# Nanobody substitutions against limonene-1,2-epoxide hydrolase

The target is limonene-1,2-epoxide hydrolase from Pseudomonadota.

Target sequence: MSNIPTVAAFIAAWGKQDIEEIMGFFAENAIYHNIPLDPVQGIEAVRQTITQFVTMGSAIEFDTHFIAEDANGVVLTERTDKFQIKEQWLELPVMGTFEFADGKITKWRDYFDIGQFQQQLAAINAAA

Starting nanobody, numbered sequentially along the chain: QVQLQESGGGLVQAGGSLRLSCAASGSDFSNNIMGWYRQAPGKQRELLASIYANGLTEYADSVKDRFTISRDNAKNTVYLQINSLKPEDTAVYYCNSRPPLKRRNSDDYWGQGTQVTVSS

Computed backbone of the complex, before any changes:
């Protein structure tokens, strides 16, 4: 009944960097929307996006600060998503929403400041 | 200006090999997905191989036993080794670079392409 444990397991799969485990959480026609970008839809497009982020970090930690679920089973998270890149940590504050059907994620939206991501990545690359 | 420049194409006999190179300038591409595509006359551009920032590779089924993608981040360069070439491999080969968290459709960088022609 609650989808909170599913989101917690999904976040844990990112910490393991286990692409197949992560992909197992998505519905066939899932929409993954990093809000500053265009959304992607369907398992193939979602997989490519997931793989890009998983492979970018030598270590990944999605640190969940708050998690809640509404009456319709939509899960909301406030996180800091952390990626270790060239032995430095990129840390991105994120608000995320997760919509579900039949125990699978149908829509995942992450809200964040793309400028913070770009600035941190540029600084890491310049220092390397 | 960010630029991708392919090289290494040319005319080769069936069964031969070529090594394509794609040199990138104007930005650090170490965090990007790098890819090789090809387009034969009258056909759609097809993805052949991708290489992720950590070196993980993916290949189209049609080429996975004959082609090898690699990257050298110190040289900001990606390679495609193409072996056991067949006449149907004749195409323009394009290098592609996809940055993290950029708009996908118009935000990829593309090279101008290098012609590979396989004679029988």
């Amino acid at each position: 009944m609650s989808n909170i444990p599913t989101v917690a397991a999904f976040i844990a799969a990112w910490g393991k960097q286990d692409i197949e485990e992560i992909m197992g959480f998505f519905a066939e026609n899932a929409i993954y929307h990093n809000i500053p970008l265009d959304p992607v839809q369907g398992i193939e497009a979602v997989r490519q996006t997931i793989t890009q982020f998983v492979t970018m970090g030598s270590a990944i930690e999605f640190d969940t600060h708050f998690i809640a679920e509404d009456a319709n089973g939509v899960v909301l998270t406030e996180r800091t998503d952390k990626f270790q890149i060239k032995e430095q940590w990129l840390e991105l504050p994120v608000m995320g929403t997760f919509e579900f059907a039949d125990g699978k994620i149908t829509k995942w939206r992450d809200y964040f400041d793309i400028g913070q991501f770009q600035q941190q990545l540029a600084a890491i690359n310049a220092a390397a | 200006q960010v630029q991708l420049q392919e090289s290494g194409g040319g005319l080769v006999q069936a069964g031969g090999s070529l090594r394509l190179s794609c040199a990138a300038s104007g930005s650090d591409f170490s965090n990007n997905i790098m890819g090789w595509y090809r387009q034969a006359p009258g056909k759609q551009r097809e993805l052949l191989a991708s290489i992720y920032a950590n070196g993980l590779t993916e290949y189209a089924d049609s080429v996975k036993d004959r082609f090898t993608i690699s990257r050298d981040n110190a040289k900001n360069t990606v390679y495609l080794q193409i072996n056991s070439l067949k006449p149907e491999d004749t195409a323009v080969y394009y290098c592609n670079s996809r940055p993290p968290l950029k708009r996908r459709n118009s935000d990829d960088y593309w090279g101008q392409g290098t012609q590979v022609t396989v004679s029988s």

Every structure here is predicted, and every binding outcome is computed from those structures rather than measured.

## 1. N54H

Q: Is the N54H variant predicted to out-bind the starting design?

A: No, it falls far short. The binder's Asn54, in CDR2, rests against Thr55 on a target helix. With histidine there is no reliable pose, perhaps because the ring suits this loop less well than a compact amide.

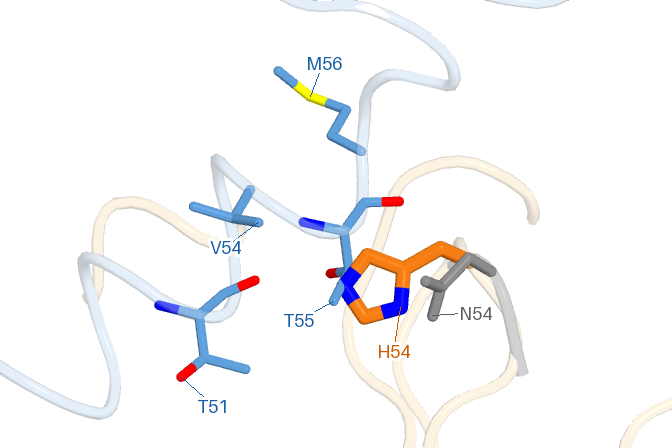
N54H overlaid on the earlier pose near target Thr51, Val54, Thr55 and Met56, with the old side chain gray, the new one orange and target residues blue. Only one of the repeated predictions is pictured each time, with dashes for its possible hydrogen bonds; only those that persist from model to model count as bonds in the text.

## 2. Y52Q

Q: Would you expect Y52Q to improve on the current lead, our starting design?

A: No, it is a large predicted step backward. The binder's Tyr52, in CDR2, lies across target Thr51, Gln52 and Thr55. The glutamine variant cannot be placed with confidence, which suggests that this helix needs a broad, flat partner.

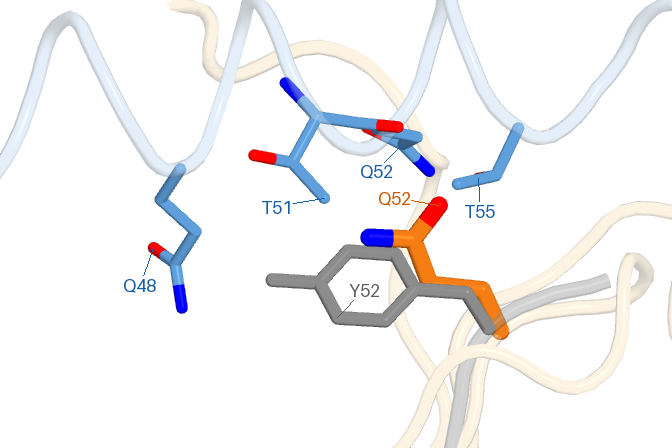
Y52Q overlaid on the earlier pose near target Gln48, Thr51, Gln52 and Thr55.

## 3. I33K

Q: What is the expected binding outcome of I33K?

A: Likely much impaired. The binder's Ile33, in CDR1, presses against target Gln52, while lysine leaves the pose uncertain. Putting a charge in a partly covered spot probably costs too much.

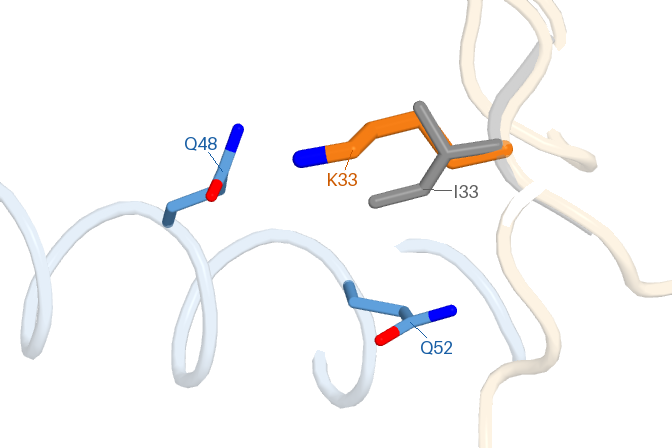
I33K overlaid on the earlier pose near target Gln48 and Gln52.

## 4. P99R

Q: Can P99R beat the current lead in predicted binding?

A: No, it falls well behind. The binder's Pro99, in CDR3, only grazes target Gln52, yet arginine yields no dependable pose. Its length or charge may disturb the neighboring loop residues that meet the target.

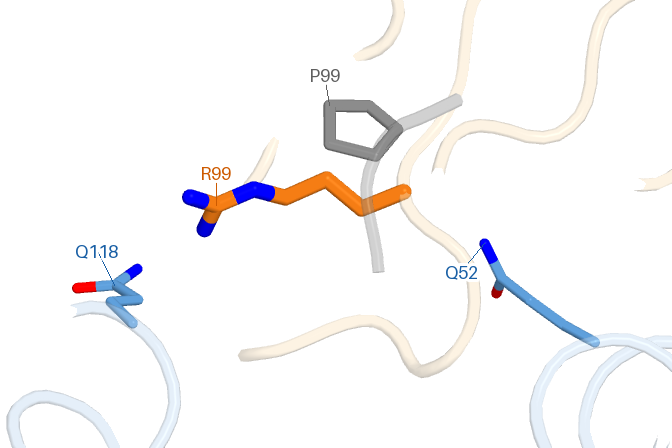
P99R overlaid on the earlier pose near target Gln52 and Gln118.

## 5. D28N

Q: Is D28N a predicted improvement?

A: No, a large step backward. The binder's Asp28, in CDR1, forms a salt bridge with target Lys86 and touches target Asn125. Asparagine has a similar shape but no charge, and the pose becomes unreliable, so the charge pairing appears important.

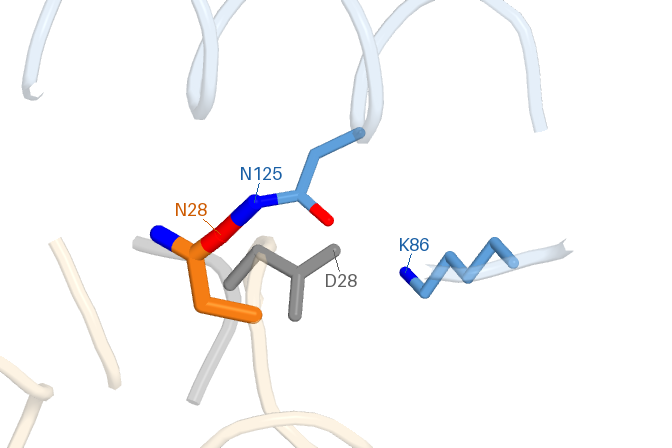
D28N beside target Lys86 and Asn125.

## 6. L101M

Q: How is L101M expected to compare with the current lead?

A: Likely improved, and it becomes the current lead. The binder's Leu101, in CDR3, sits in a hydrophobic pocket of target Leu37, Phe53, Phe112, Ile114 and Phe117. Methionine meets the same residues, so the contacts alone do not explain the gain. Its flexible, unbranched chain may fit more comfortably.

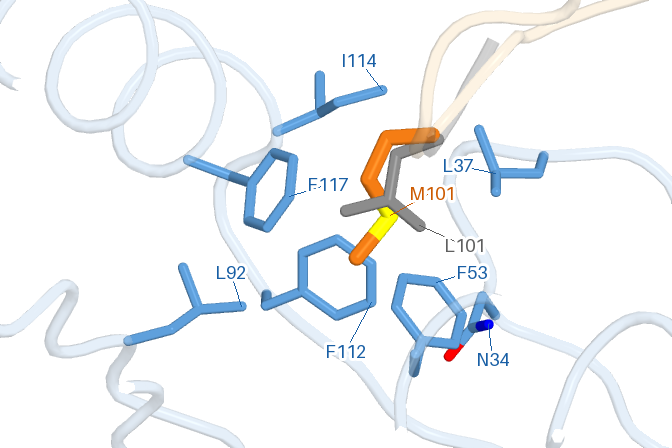
L101M among target Leu37, Phe53, Phe112, Ile114 and Phe117.

## 7. R98N/K102F

Q: Is R98N/K102F predicted to out-bind the current lead?

A: No, it falls short. In the binder's CDR3, Arg98 hydrogen-bonds to target Gln48; the shorter asparagine loses this bond but keeps a backbone hydrogen bond with target Gln52. The binder's Lys102 brushes target Leu37, whereas phenylalanine leans on target Gln118. The lost bond is a plausible cause, but the substitutions cannot be judged separately.

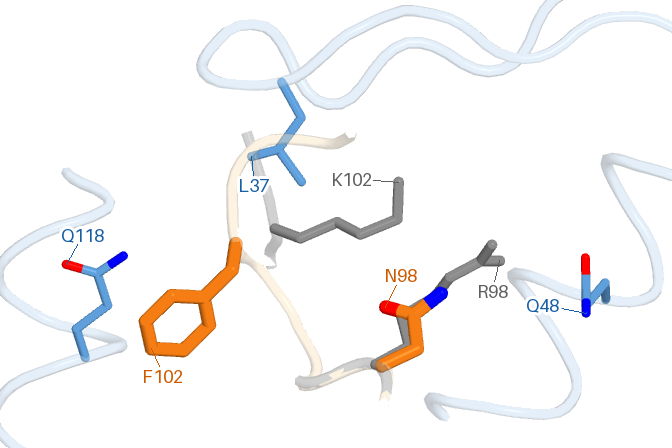
R98N/K102F near target Leu37, Gln48 and Gln118.

## 8. I33L/R103P

Q: Would you expect I33L/R103P to be an improvement?

A: Yes, a large predicted improvement, and both substitutions enter the current lead. The binder's Leu33 keeps isoleucine's contact with target Gln52 and also reaches Gln48. In CDR3, Arg103 rests on target Ile114, while proline only skims Pro36, Leu37, Ile114 and Gln118. The binder's Arg104 gains a backbone-to-backbone hydrogen bond with target Pro36. Proline may steady the loop for that bond, though neither substitution can claim the gain alone.

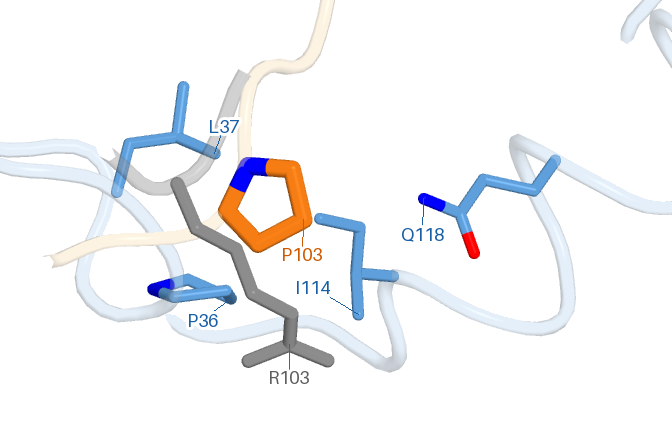
R103P near target Pro36, Leu37, Ile114 and Gln118.

## 9. L33I/N54L

Q: What binding outcome should we expect from L33I/N54L?

A: Likely much impaired. In the current lead, Leu33 covers target Gln48 and Gln52, and Asn54 meets target Thr55; the variant has no trustworthy pose. Earlier designs dock with Ile33, which casts suspicion on Leu54, but the pair does not settle it.

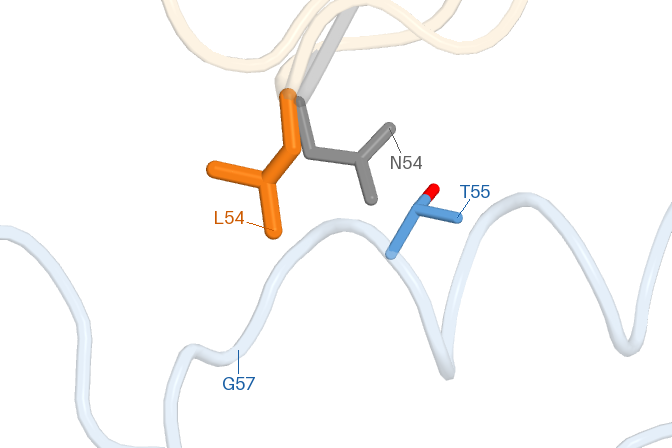
N54L overlaid on the earlier pose near target Thr55 and Gly57.

## 10. Y52V/R98H

Q: Can Y52V/R98H overtake the current lead in predicted binding?

A: No, it falls far short. The binder gives up Tyr52's ring over target Thr51, Gln52 and Thr55, along with the arginine that reaches target Gln48. No convincing pose emerges. Both replacements are shorter, and either could be responsible.

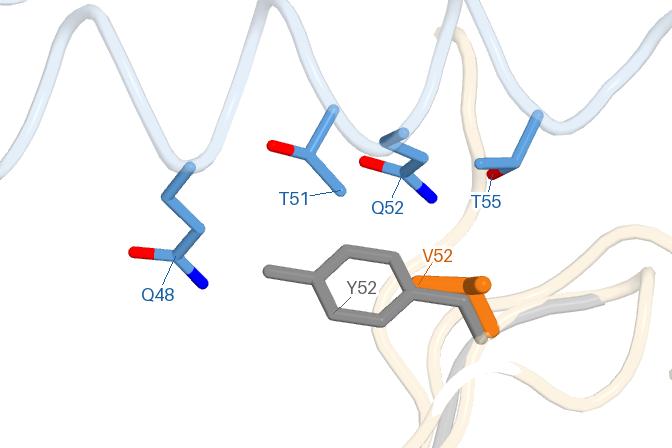
Y52V near target Gln48, Thr51, Gln52 and Thr55.

## 11. N31I/M101L

Q: Is N31I/M101L predicted to be a step forward?

A: No, roughly equal, so the current lead stays. In CDR1, the binder's Ile31 keeps asparagine's contact with target Leu121 and trades a hydrogen bond to Asn125 for packing against Met56. The binder's Leu101 meets the same pocket residues as methionine.

Nearby, the binder's Pro100 shifts from target Phe117 to Gln52 and Phe53, and its Arg104 gains a hydrogen bond to the backbone of target Leu37. Binder Ser30 and Asn105 lose their hydrogen bonds to target Lys86 and Asp38, respectively. Gains and losses seem to cancel.

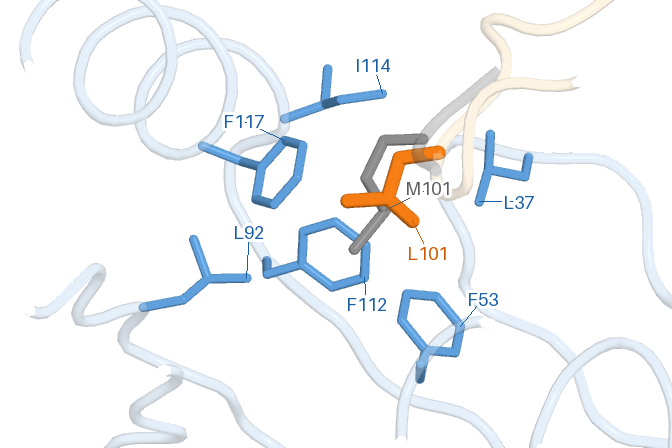
M101L among target Leu37, Phe53, Phe112, Ile114 and Phe117.

## 12. N54T

Q: How is N54T expected to fare?

A: Likely impaired. Threonine touches target Thr55 as asparagine does, but the binder's Tyr52 loses its own contact with that residue. Given the histidine and leucine variants too, asparagine may be best at holding CDR2 in shape.

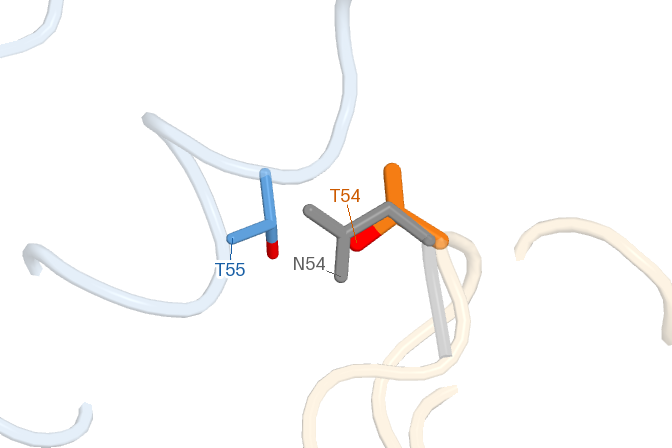
N54T beside target Thr55.

## 13. M101L

Q: Is M101L alone predicted to out-bind the current lead?

A: No, it falls short. Leucine retains the pocket contacts, but the binder's Asn105 again loses its backbone hydrogen bond with target Asp38. Methionine may seat the whole loop better. Since N31I/M101L ties, Ile31 appears to offset the cost of leucine there.

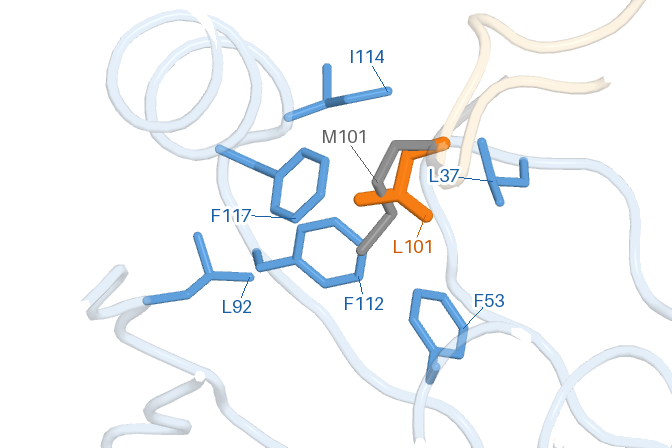
M101L among target Leu37, Phe53, Phe112, Ile114 and Phe117.

## 14. P99V

Q: Would you expect P99V to improve binding?

A: No, the prediction is roughly equal, and proline stays. Either residue makes only glancing contact with target Gln52. Set beside P99R, this suggests that the binder needs a small, uncharged side chain here, but not necessarily a ring.

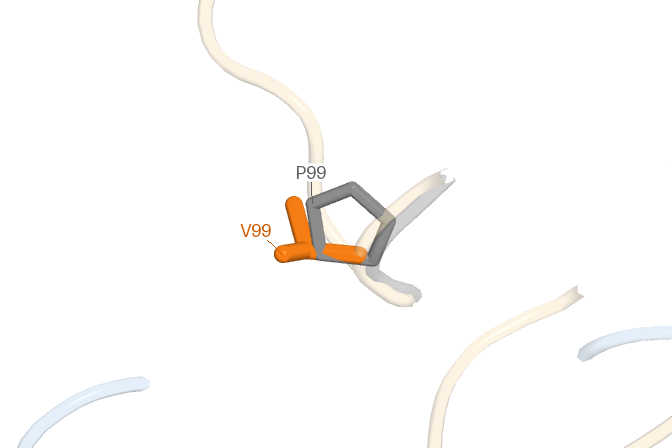
P99V, with no target residue close enough to be drawn.

## 15. A53Q

Q: What is the expected binding outcome of A53Q?

A: Likely impaired. The binder's Ala53, in CDR2, hardly reaches target Thr55. Glutamine packs against it and hydrogen-bonds to both Thr55 and the backbone of target Gln52. These added contacts do not explain the decline; strain or the cost of burying an amide might.

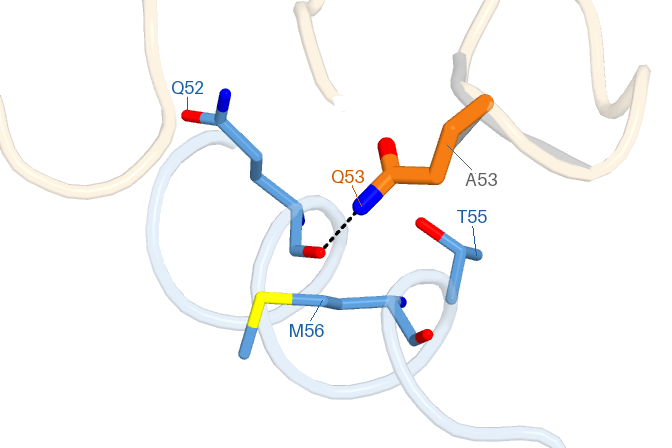
A53Q near target Gln52, Thr55 and Met56.

## 16. K102R

Q: Is K102R predicted to beat the current lead?

A: No, it ties, and lysine stays. In the current lead, Lys102 forms a salt bridge with target Asp38. Arginine keeps the charge but loses the bridge and merely brushes target Leu37, so that pairing probably contributes little.

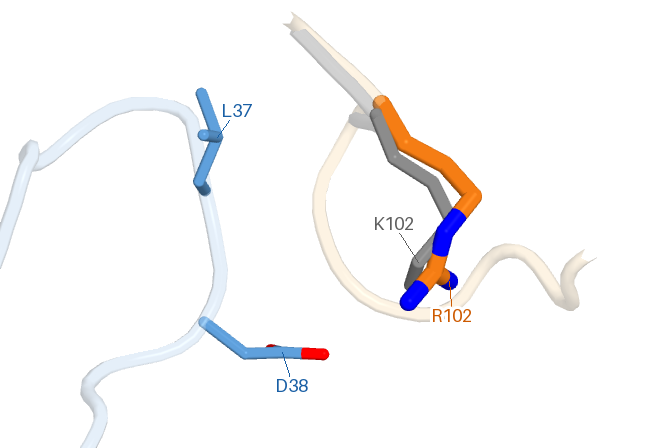
K102R near target Leu37 and Asp38.

## 17. K102L

Q: Would you expect K102L to improve on the current lead?

A: Yes, it is a predicted improvement and becomes the current lead. Leucine gives up the salt bridge to target Asp38 and makes only slight contact with target Leu37, so direct contacts do not account for the gain. An uncharged side chain may sit more easily at the rim of the hydrophobic pocket.

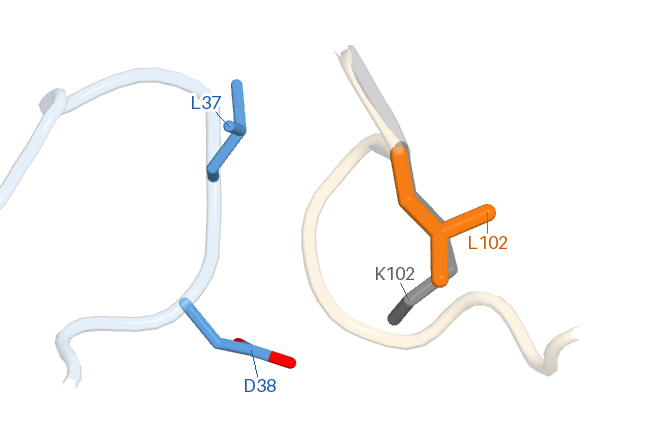
K102L near target Leu37 and Asp38.

## What this target wants from a binder

The best design carries I33L/L101M/K102L/R103P. It has a confidently modelled interface and is predicted to bind far better than the starting nanobody.

Final sequence: QVQLQESGGGLVQAGGSLRLSCAASGSDFSNNLMGWYRQAPGKQRELLASIYANGLTEYADSVKDRFTISRDNAKNTVYLQINSLKPEDTAVYYCNSRPPMLPRNSDDYWGQGTQVTVSS

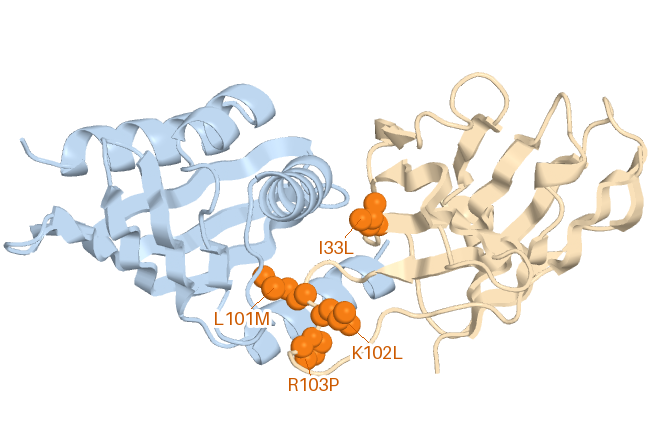
The final complex, with the target pale blue, the binder pale orange and the side chains that differ from the start as orange spheres.

In CDR3, the predictions favor flexible, hydrophobic Met101 in the target pocket formed by Leu37, Phe53, Phe112, Ile114 and Phe117. Around it, the binder's Pro100 covers target Met56 and Phe117, position 99 stays small, and leucine is preferred to a positive charge at 102. The binder's Pro103, favored together with Leu33, leads into Arg104 and Asn105, which hydrogen-bond along the target loop from Ile35 to Asp38.

Against the target helix from Gln48 to Thr55, the predictions favor a binder with nonpolar Leu33, aromatic Tyr52, small Ala53, compact polar Asn54 and the long reach of Arg98. They also favor a negative charge at binder position 28, paired with target Lys86, which binder Ser30 contacts too.

They argue against lysine at binder position 33, arginine at 99, neutralizing Asp28, and replacing Tyr52 or Asn54. Extra polar contacts are no guarantee of better predicted binding: Gln53 adds hydrogen bonds and does worse, while Leu102 gives up a salt bridge and does better.